Mutations in a minibinder designed against precorrin-2 dehydrogenase

The target was precorrin-2 dehydrogenase from Furfurilactobacillus rossiae, possibly a single domain of the enzyme.

Target sequence: MDAGYPILLNLTDRHVLVVGGGKIAARKINGLLTAGAIVTVIAPKLVDQIDTTKITWYQRNYEAADLRGETIIFAATDDENLNHQIWRSAGQTQWVNDVSNHRTSDFFNVAQVRTKKVLIGISTFGQSPSKAKRLKKQLQDWIGKEAE

Starting binder sequence: SVRAELEEIVERLDRAVREAEEAGDEESERSLRAFRYVARAAARRNGDLGDPPTVRFELDGEPVEVSLFANPAEEAEEYLRQ

Co-folded model of the target and the binder:
């Protein structure tokens, strides 16, 4: 069990690299755009949920030279071996989320419940994504209900 | 205010905990008590979330961590209006 250090990053105007264009990548990209990040995506194809007018898109496969400059990287392809290779290739100043394996990730997203003024994060340390999703829904149901 | 919202959240969680207890829903009770703990901790700090309240517990032998932060989207919108 890993000891976590919960932080909230200010990504306003920070450059972030996302490798991959599937549904998982789309969730990461949309969250990053909401946080004000400047997002570059490398993928041969993008799902419809990704708004290409809001990103810089390199329509091609990832190449090892692509790990230049960015500090925060999401390895979010459907190829687990590639995601792991991206993590292994990153330098000491680069933080990689290997979306396919929390053990080869330098940081993780957590399930989030947002209200107007607060955000509650729920982590299962990558060990039970389905439990994290269920706990998120439970909390949303109980604190989001309106009562007179 | 952050404090007012937290107090409302605590009130809702108090009711939810009682309902889970009465229903014998042990898993819900444990998780709701964790959510309530971080909300109460934040409310006691008058909504000061610089050191985010965090609780760690187990559900079915698996670790869970809950933390509470200020929502930066609300703060960013208020800043831009000034």

All structures and binding effects described here were computed, not measured.

In trial 1, the binder mutations Glu27Asp/Ala70Tyr left predicted affinity essentially unchanged. Glu27, in the second helix, had only grazed target Arg134, and the shorter aspartate made no lasting contact. Tyr70, in the second strand, brushed target Leu8, Lys117 and Val118 as lightly as alanine had, so its ring added little. The starting sequence remained the working design.

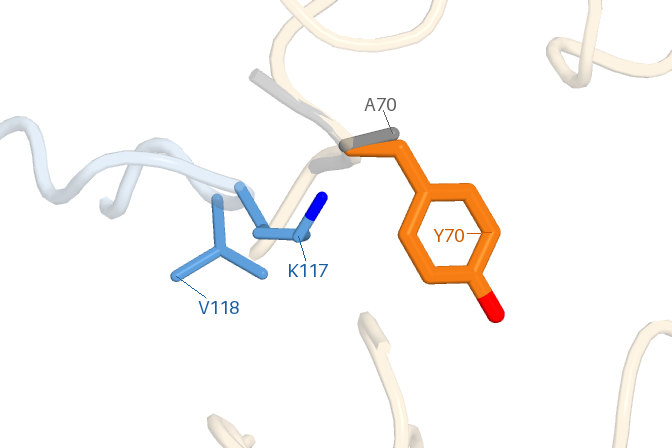
Ala70Tyr near target Lys117 and Val118, with the old side chain in gray, the new one in orange and target residues in blue. Here and below, any dashes link polar atoms that lie close in one sampled model; some don't hold up in repeat predictions, and the text doesn't count them.

Trial 2, Leu68Lys, was predicted to bind far worse and was dropped. Leu68, in the second strand, had rested against target Val118 and Ile120. With lysine there, the complex could not be modelled reliably, probably because burying a charge against these hydrophobic side chains is costly.

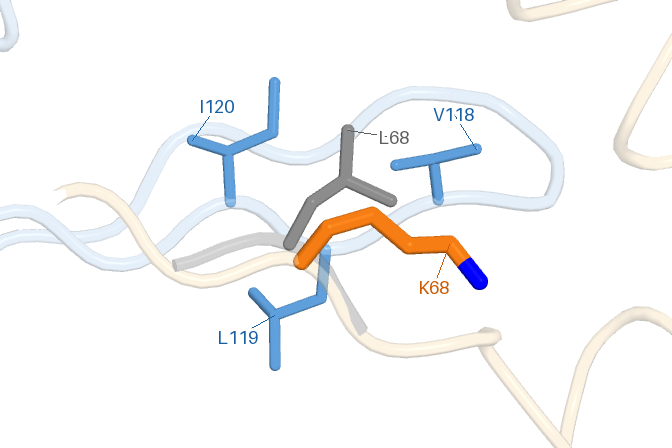
Leu68Lys with target Val118, Leu119 and Ile120.

With Leu32Ala in trial 3, predicted affinity increased. Both residues at this second-helix position contacted target Trp142, but with alanine present, binder Leu13 reached the tryptophan too. Removing the branched side chain may have let the helices settle around the ring, although two contacts were lost elsewhere. This became the working design.

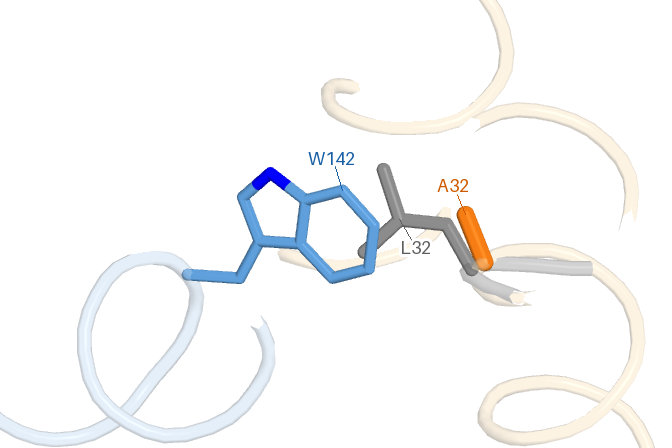
Leu32Ala beside target Trp142.

Trial 4, Glu65Gln/Glu74Ser, was superior by the score. Gln65, in the second strand, kept the glutamate's backbone pairing with target Ser123 and its contact with Phe125, and added a hydrogen bond to the backbone of target Gly4. An amide can donate hydrogen bonds, which a charged carboxylate cannot. In the third helix, Ser74 largely gave up the glutamate's contact with target Lys117. Their separate contributions were unresolved, and both were carried forward.

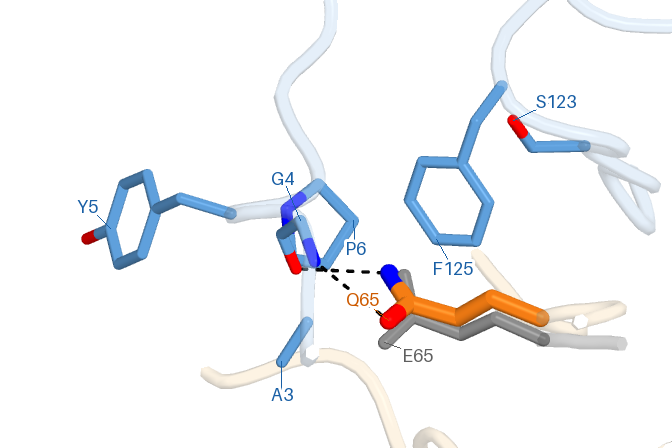
Glu65Gln with target Gly4, Ser123 and Phe125.

Ser31Ala/Ala32Glu, in trial 5, was predicted to bind about as well as the working design and was not retained. Ala31 lost the serine's hydrogen bond to target Gln138, while Glu32 replaced the alanine's nonpolar contact with hydrogen bonds to target Gln138 and Trp142. These changes may have offset each other, and they suggested that position 32 had room for a flexible polar side chain.

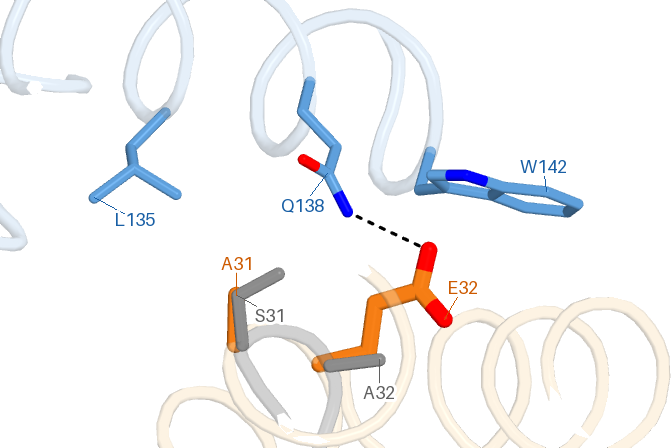
Ser31Ala/Ala32Glu with target Leu135, Gln138 and Trp142.

In trial 6, Leu59Asp/Leu68Ile was predicted to bind better. Asp59, in the first strand, gave up the leucine's contact with target Leu135 but kept the backbone hydrogen bond to Lys131 and formed salt bridges with Lys131 and Arg134. Ile68 preserved the hydrophobic contacts with target Val118 and Ile120. Placing an acid beside two basic residues offered a plausible explanation, although neither mutation was tried alone. Both entered the working design.

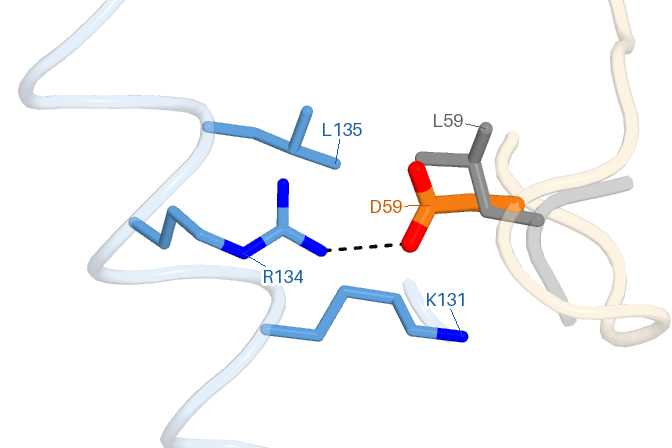
Leu59Asp with target Lys131, Arg134 and Leu135.

Trial 7, Phe35His/Asp60Asn, was expected to hurt binding and was discarded. Phe35, in the second helix, had lain against target Ile122, Leu139 and Trp142, whereas the smaller, more polar histidine retained only Leu139. The loop residue Asp60 had made just a glancing contact with target Lys131, which asparagine lost. Poorer filling of the hydrophobic patch seemed the likelier cause.

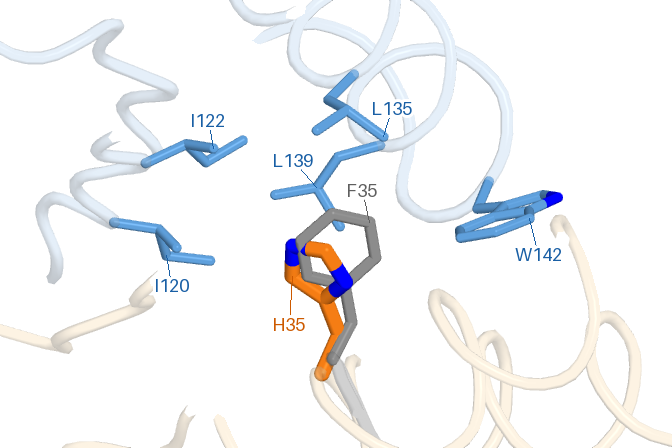
Phe35His with target Ile122, Leu139 and Trp142.

Predicted affinity decreased with Phe57Val/Glu62Gln in trial 8, and the pair was set aside. Valine, in the first strand, did not reach target Leu135 as the phenylalanine ring had. Neutral Gln62, in the second strand, lost the salt bridge to target Lys131 and stayed only loosely near it. Either loss could have contributed.

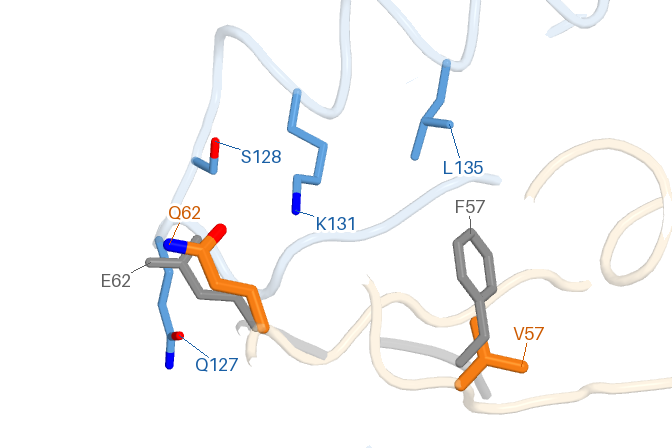
Phe57Val/Glu62Gln with target Gln127, Ser128, Lys131 and Leu135.

Trial 9, Gln65Arg/Phe69Met, was inferior by the score and was not kept. Arg65 hydrogen-bonded to the backbone of target Asp2 instead of Gly4 and no longer paired with Ser123. Phe69, in the second strand, had covered target Pro6, Ile7, Leu8 and Leu119. Methionine reached only the first two, and its backbone partner changed from target Leu119 to Gly121. The binder shifted and Asp59 lost contacts with target Lys131, suggesting that the original strand alignment mattered.

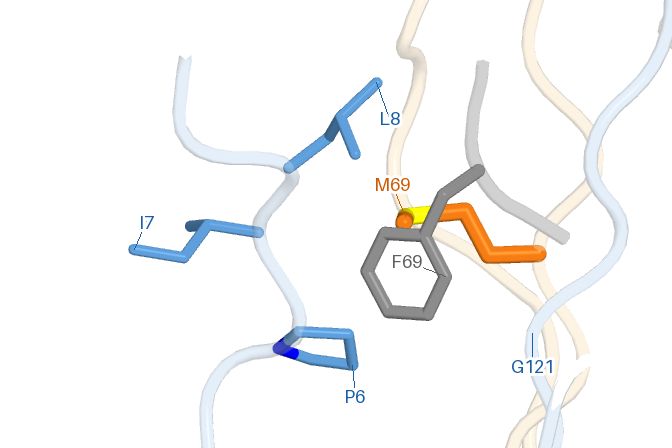
Phe69Met with target Pro6, Ile7, Leu8 and Gly121, with the old binder superimposed on the new pose.

Pro63Ser/Gln65Ile, in trial 10, was predicted to bind worse and was dropped. Pro63 had leaned on the ring of target Phe125, which serine only skimmed. Ile65 maintained its contacts with target Ser123 and Phe125, but its hydrocarbon side chain could not supply the hydrogen bond to Gly4. Both mutations thus removed an interaction from this end of the second strand.

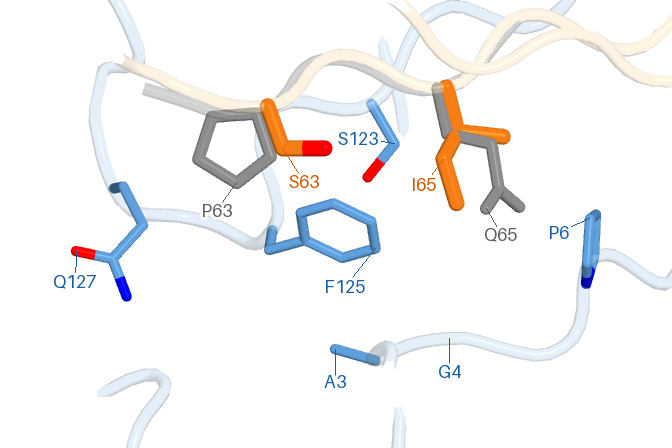
Pro63Ser/Gln65Ile with target Gly4, Ser123 and Phe125.

In trial 11, Ser31Ala/Gln65Glu lowered predicted affinity and was not adopted. Ala31 exchanged the hydrogen bond to target Gln138 for contact with Trp142, and restoring glutamate at position 65 removed the interactions with target Gly4. This agreed with trial 4 in favoring glutamine. However, Ser31Ala may also have been costly here, with no Glu32 to bond to target Gln138.

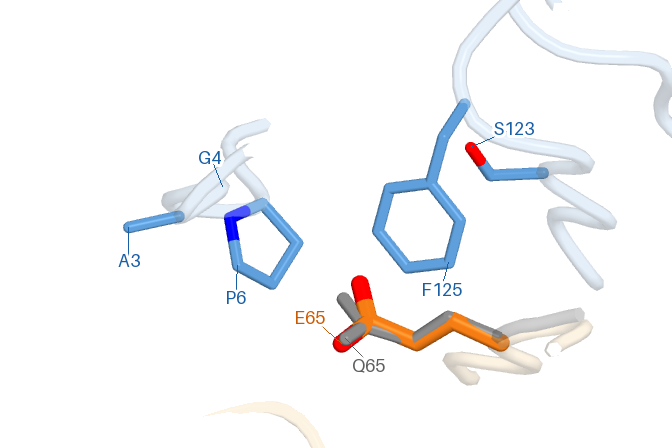
Gln65Glu with target Gly4, Ser123 and Phe125.

Trial 12, Arg12Trp/Ala16Leu, was far inferior by the score and was discarded. In the first helix, Arg12 had lain along target Ile143 and hydrogen-bonded to its backbone. Tryptophan lost both interactions and met target Trp142 instead, while Leu16 lost the alanine's contact with that residue. Binder Ile9 and Leu13 also parted from target Ile143, so the added bulk may have pushed the helix out of place.

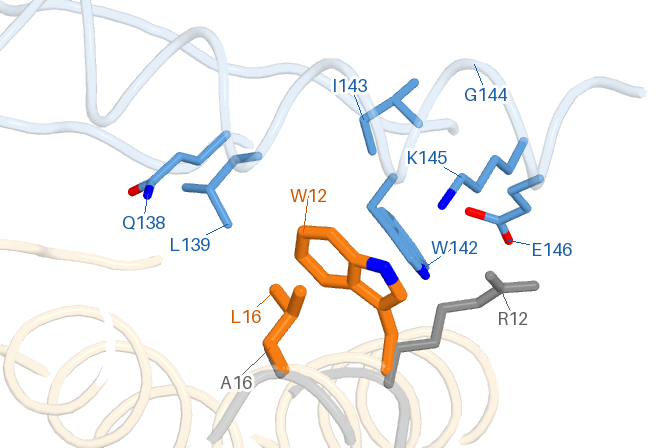
Arg12Trp/Ala16Leu with target Trp142 and Ile143 and their neighbors.

With Gln65Glu/Asn71Val in trial 13, predicted affinity fell sharply, and neither was kept. Asn71, in the loop after the second strand, had hydrogen-bonded to the backbones of target Thr115 and Lys117. Valine, which has no polar side-chain group, paired with target Leu119 instead, and the binder shifted. Glu65 lost even its pairing with target Ser123. Since Gln65Glu had preserved that pairing in trial 11, the asparagine probably helped to hold the strand in register.

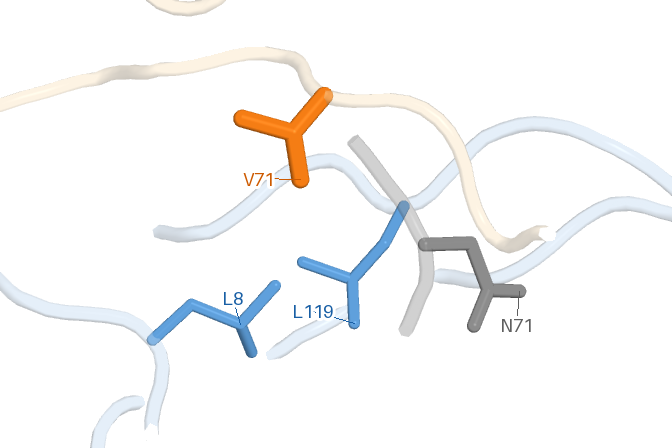
Asn71Val with target Leu8 and Leu119, with the old binder superimposed on the new pose.

Trial 14, Pro63Val/Phe69Pro, was expected to hurt binding severely and was dropped. Val63 made only marginal contact with target Phe125. Pro69 still touched target Leu119 but lost the backbone hydrogen bonding to it, along with the contacts to Pro6, Ile7 and Leu8. Proline lacks a backbone NH and fits poorly within a paired strand, which probably compounded the loss of the aromatic ring.

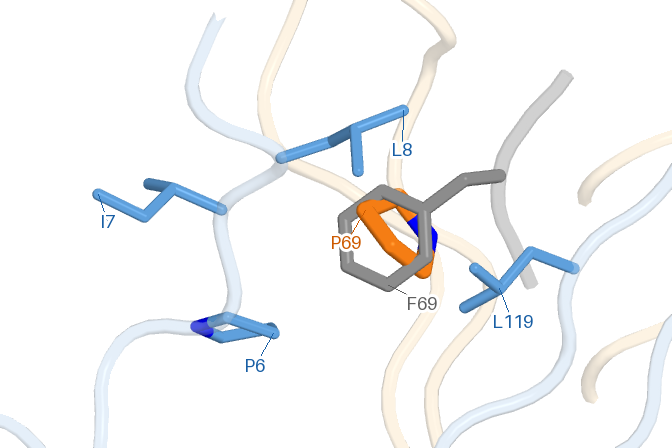
Phe69Pro with target Pro6, Ile7, Leu8 and Leu119.

Ile9His/Glu62Leu, in trial 15, made no appreciable difference to predicted affinity, and the working design stood. His9, in the first helix, kept the contact with target Ile143 but not Glu146. Leu62 replaced the salt bridge to target Lys131 with nonpolar contact, presumably along the lysine's hydrocarbon chain. That salt bridge therefore appeared dispensable, which pointed tentatively to Phe57Val as the problem in trial 8.

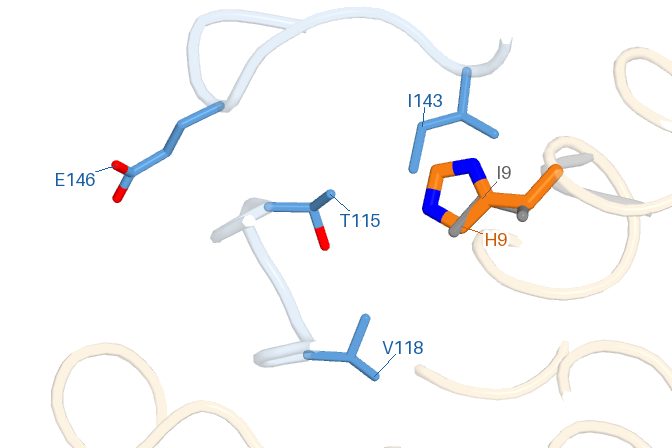
Ile9His with target Thr115, Val118, Ile143 and Glu146.

In trial 16, Leu13Tyr was predicted to bind worse and was not retained. Tyrosine kept this first-helix position's contacts with target Trp142 and Ile143 and added Leu139. However, binder Ser28, Phe35 and Phe57 lost contact with target Trp142, Ile122 and Leu135, respectively. The larger ring seemed to gain its extra contact by disturbing the surrounding fit.

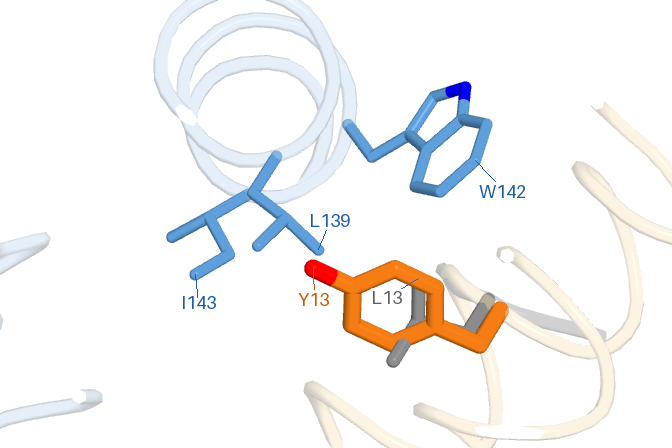
Leu13Tyr with target Leu139, Trp142 and Ile143.

The best design overall came from trial 6 and carried Leu32Ala/Leu59Asp/Glu65Gln/Leu68Ile/Glu74Ser. It was predicted to bind far better than the starting design, with a confidently modelled interface.

Final binder sequence: SVRAELEEIVERLDRAVREAEEAGDEESERSARAFRYVARAAARRNGDLGDPPTVRFEDDGEPVQVSIFANPASEAEEYLRQ

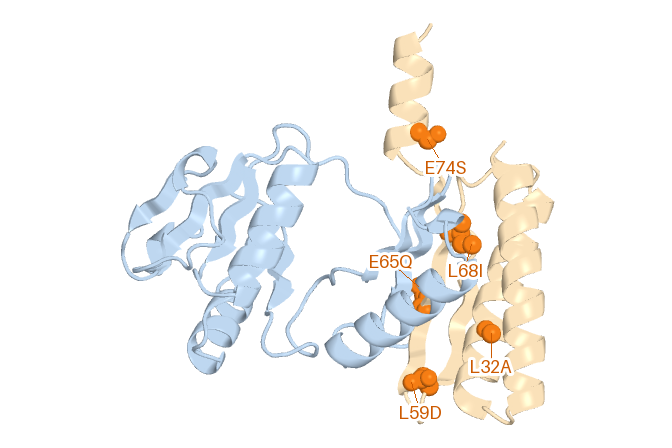
The final complex, with the target in pale blue, the binder in pale orange and the side chains that differ from the start as orange spheres.

Overall, the predictions favored a binder strand paired in register with target Leu119, Gly121 and Ser123. Along it they favored Pro63 against target Phe125, Gln65 bonded to Gly4, a branched hydrophobic residue at 68 against Val118 and Ile120, aromatic Phe69 over Pro6 to Leu8, and Asn71 anchored to Thr115 and Lys117. The hydrophobic surface around target Leu135, Leu139, Trp142 and Ile143 was best met by phenylalanines at binder positions 35 and 57, leucine at 13 and small residues at 16 and 32, with Arg12 bonded to the backbone of target Ile143. An acid at binder position 59 suited target Lys131 and Arg134. Many of these preferences rested on paired mutations and so remained inferences. The predictions argued against a charge at 68, proline at 69, loss of the polar anchor at 71, and bulkier residues at 12, 13 and 16.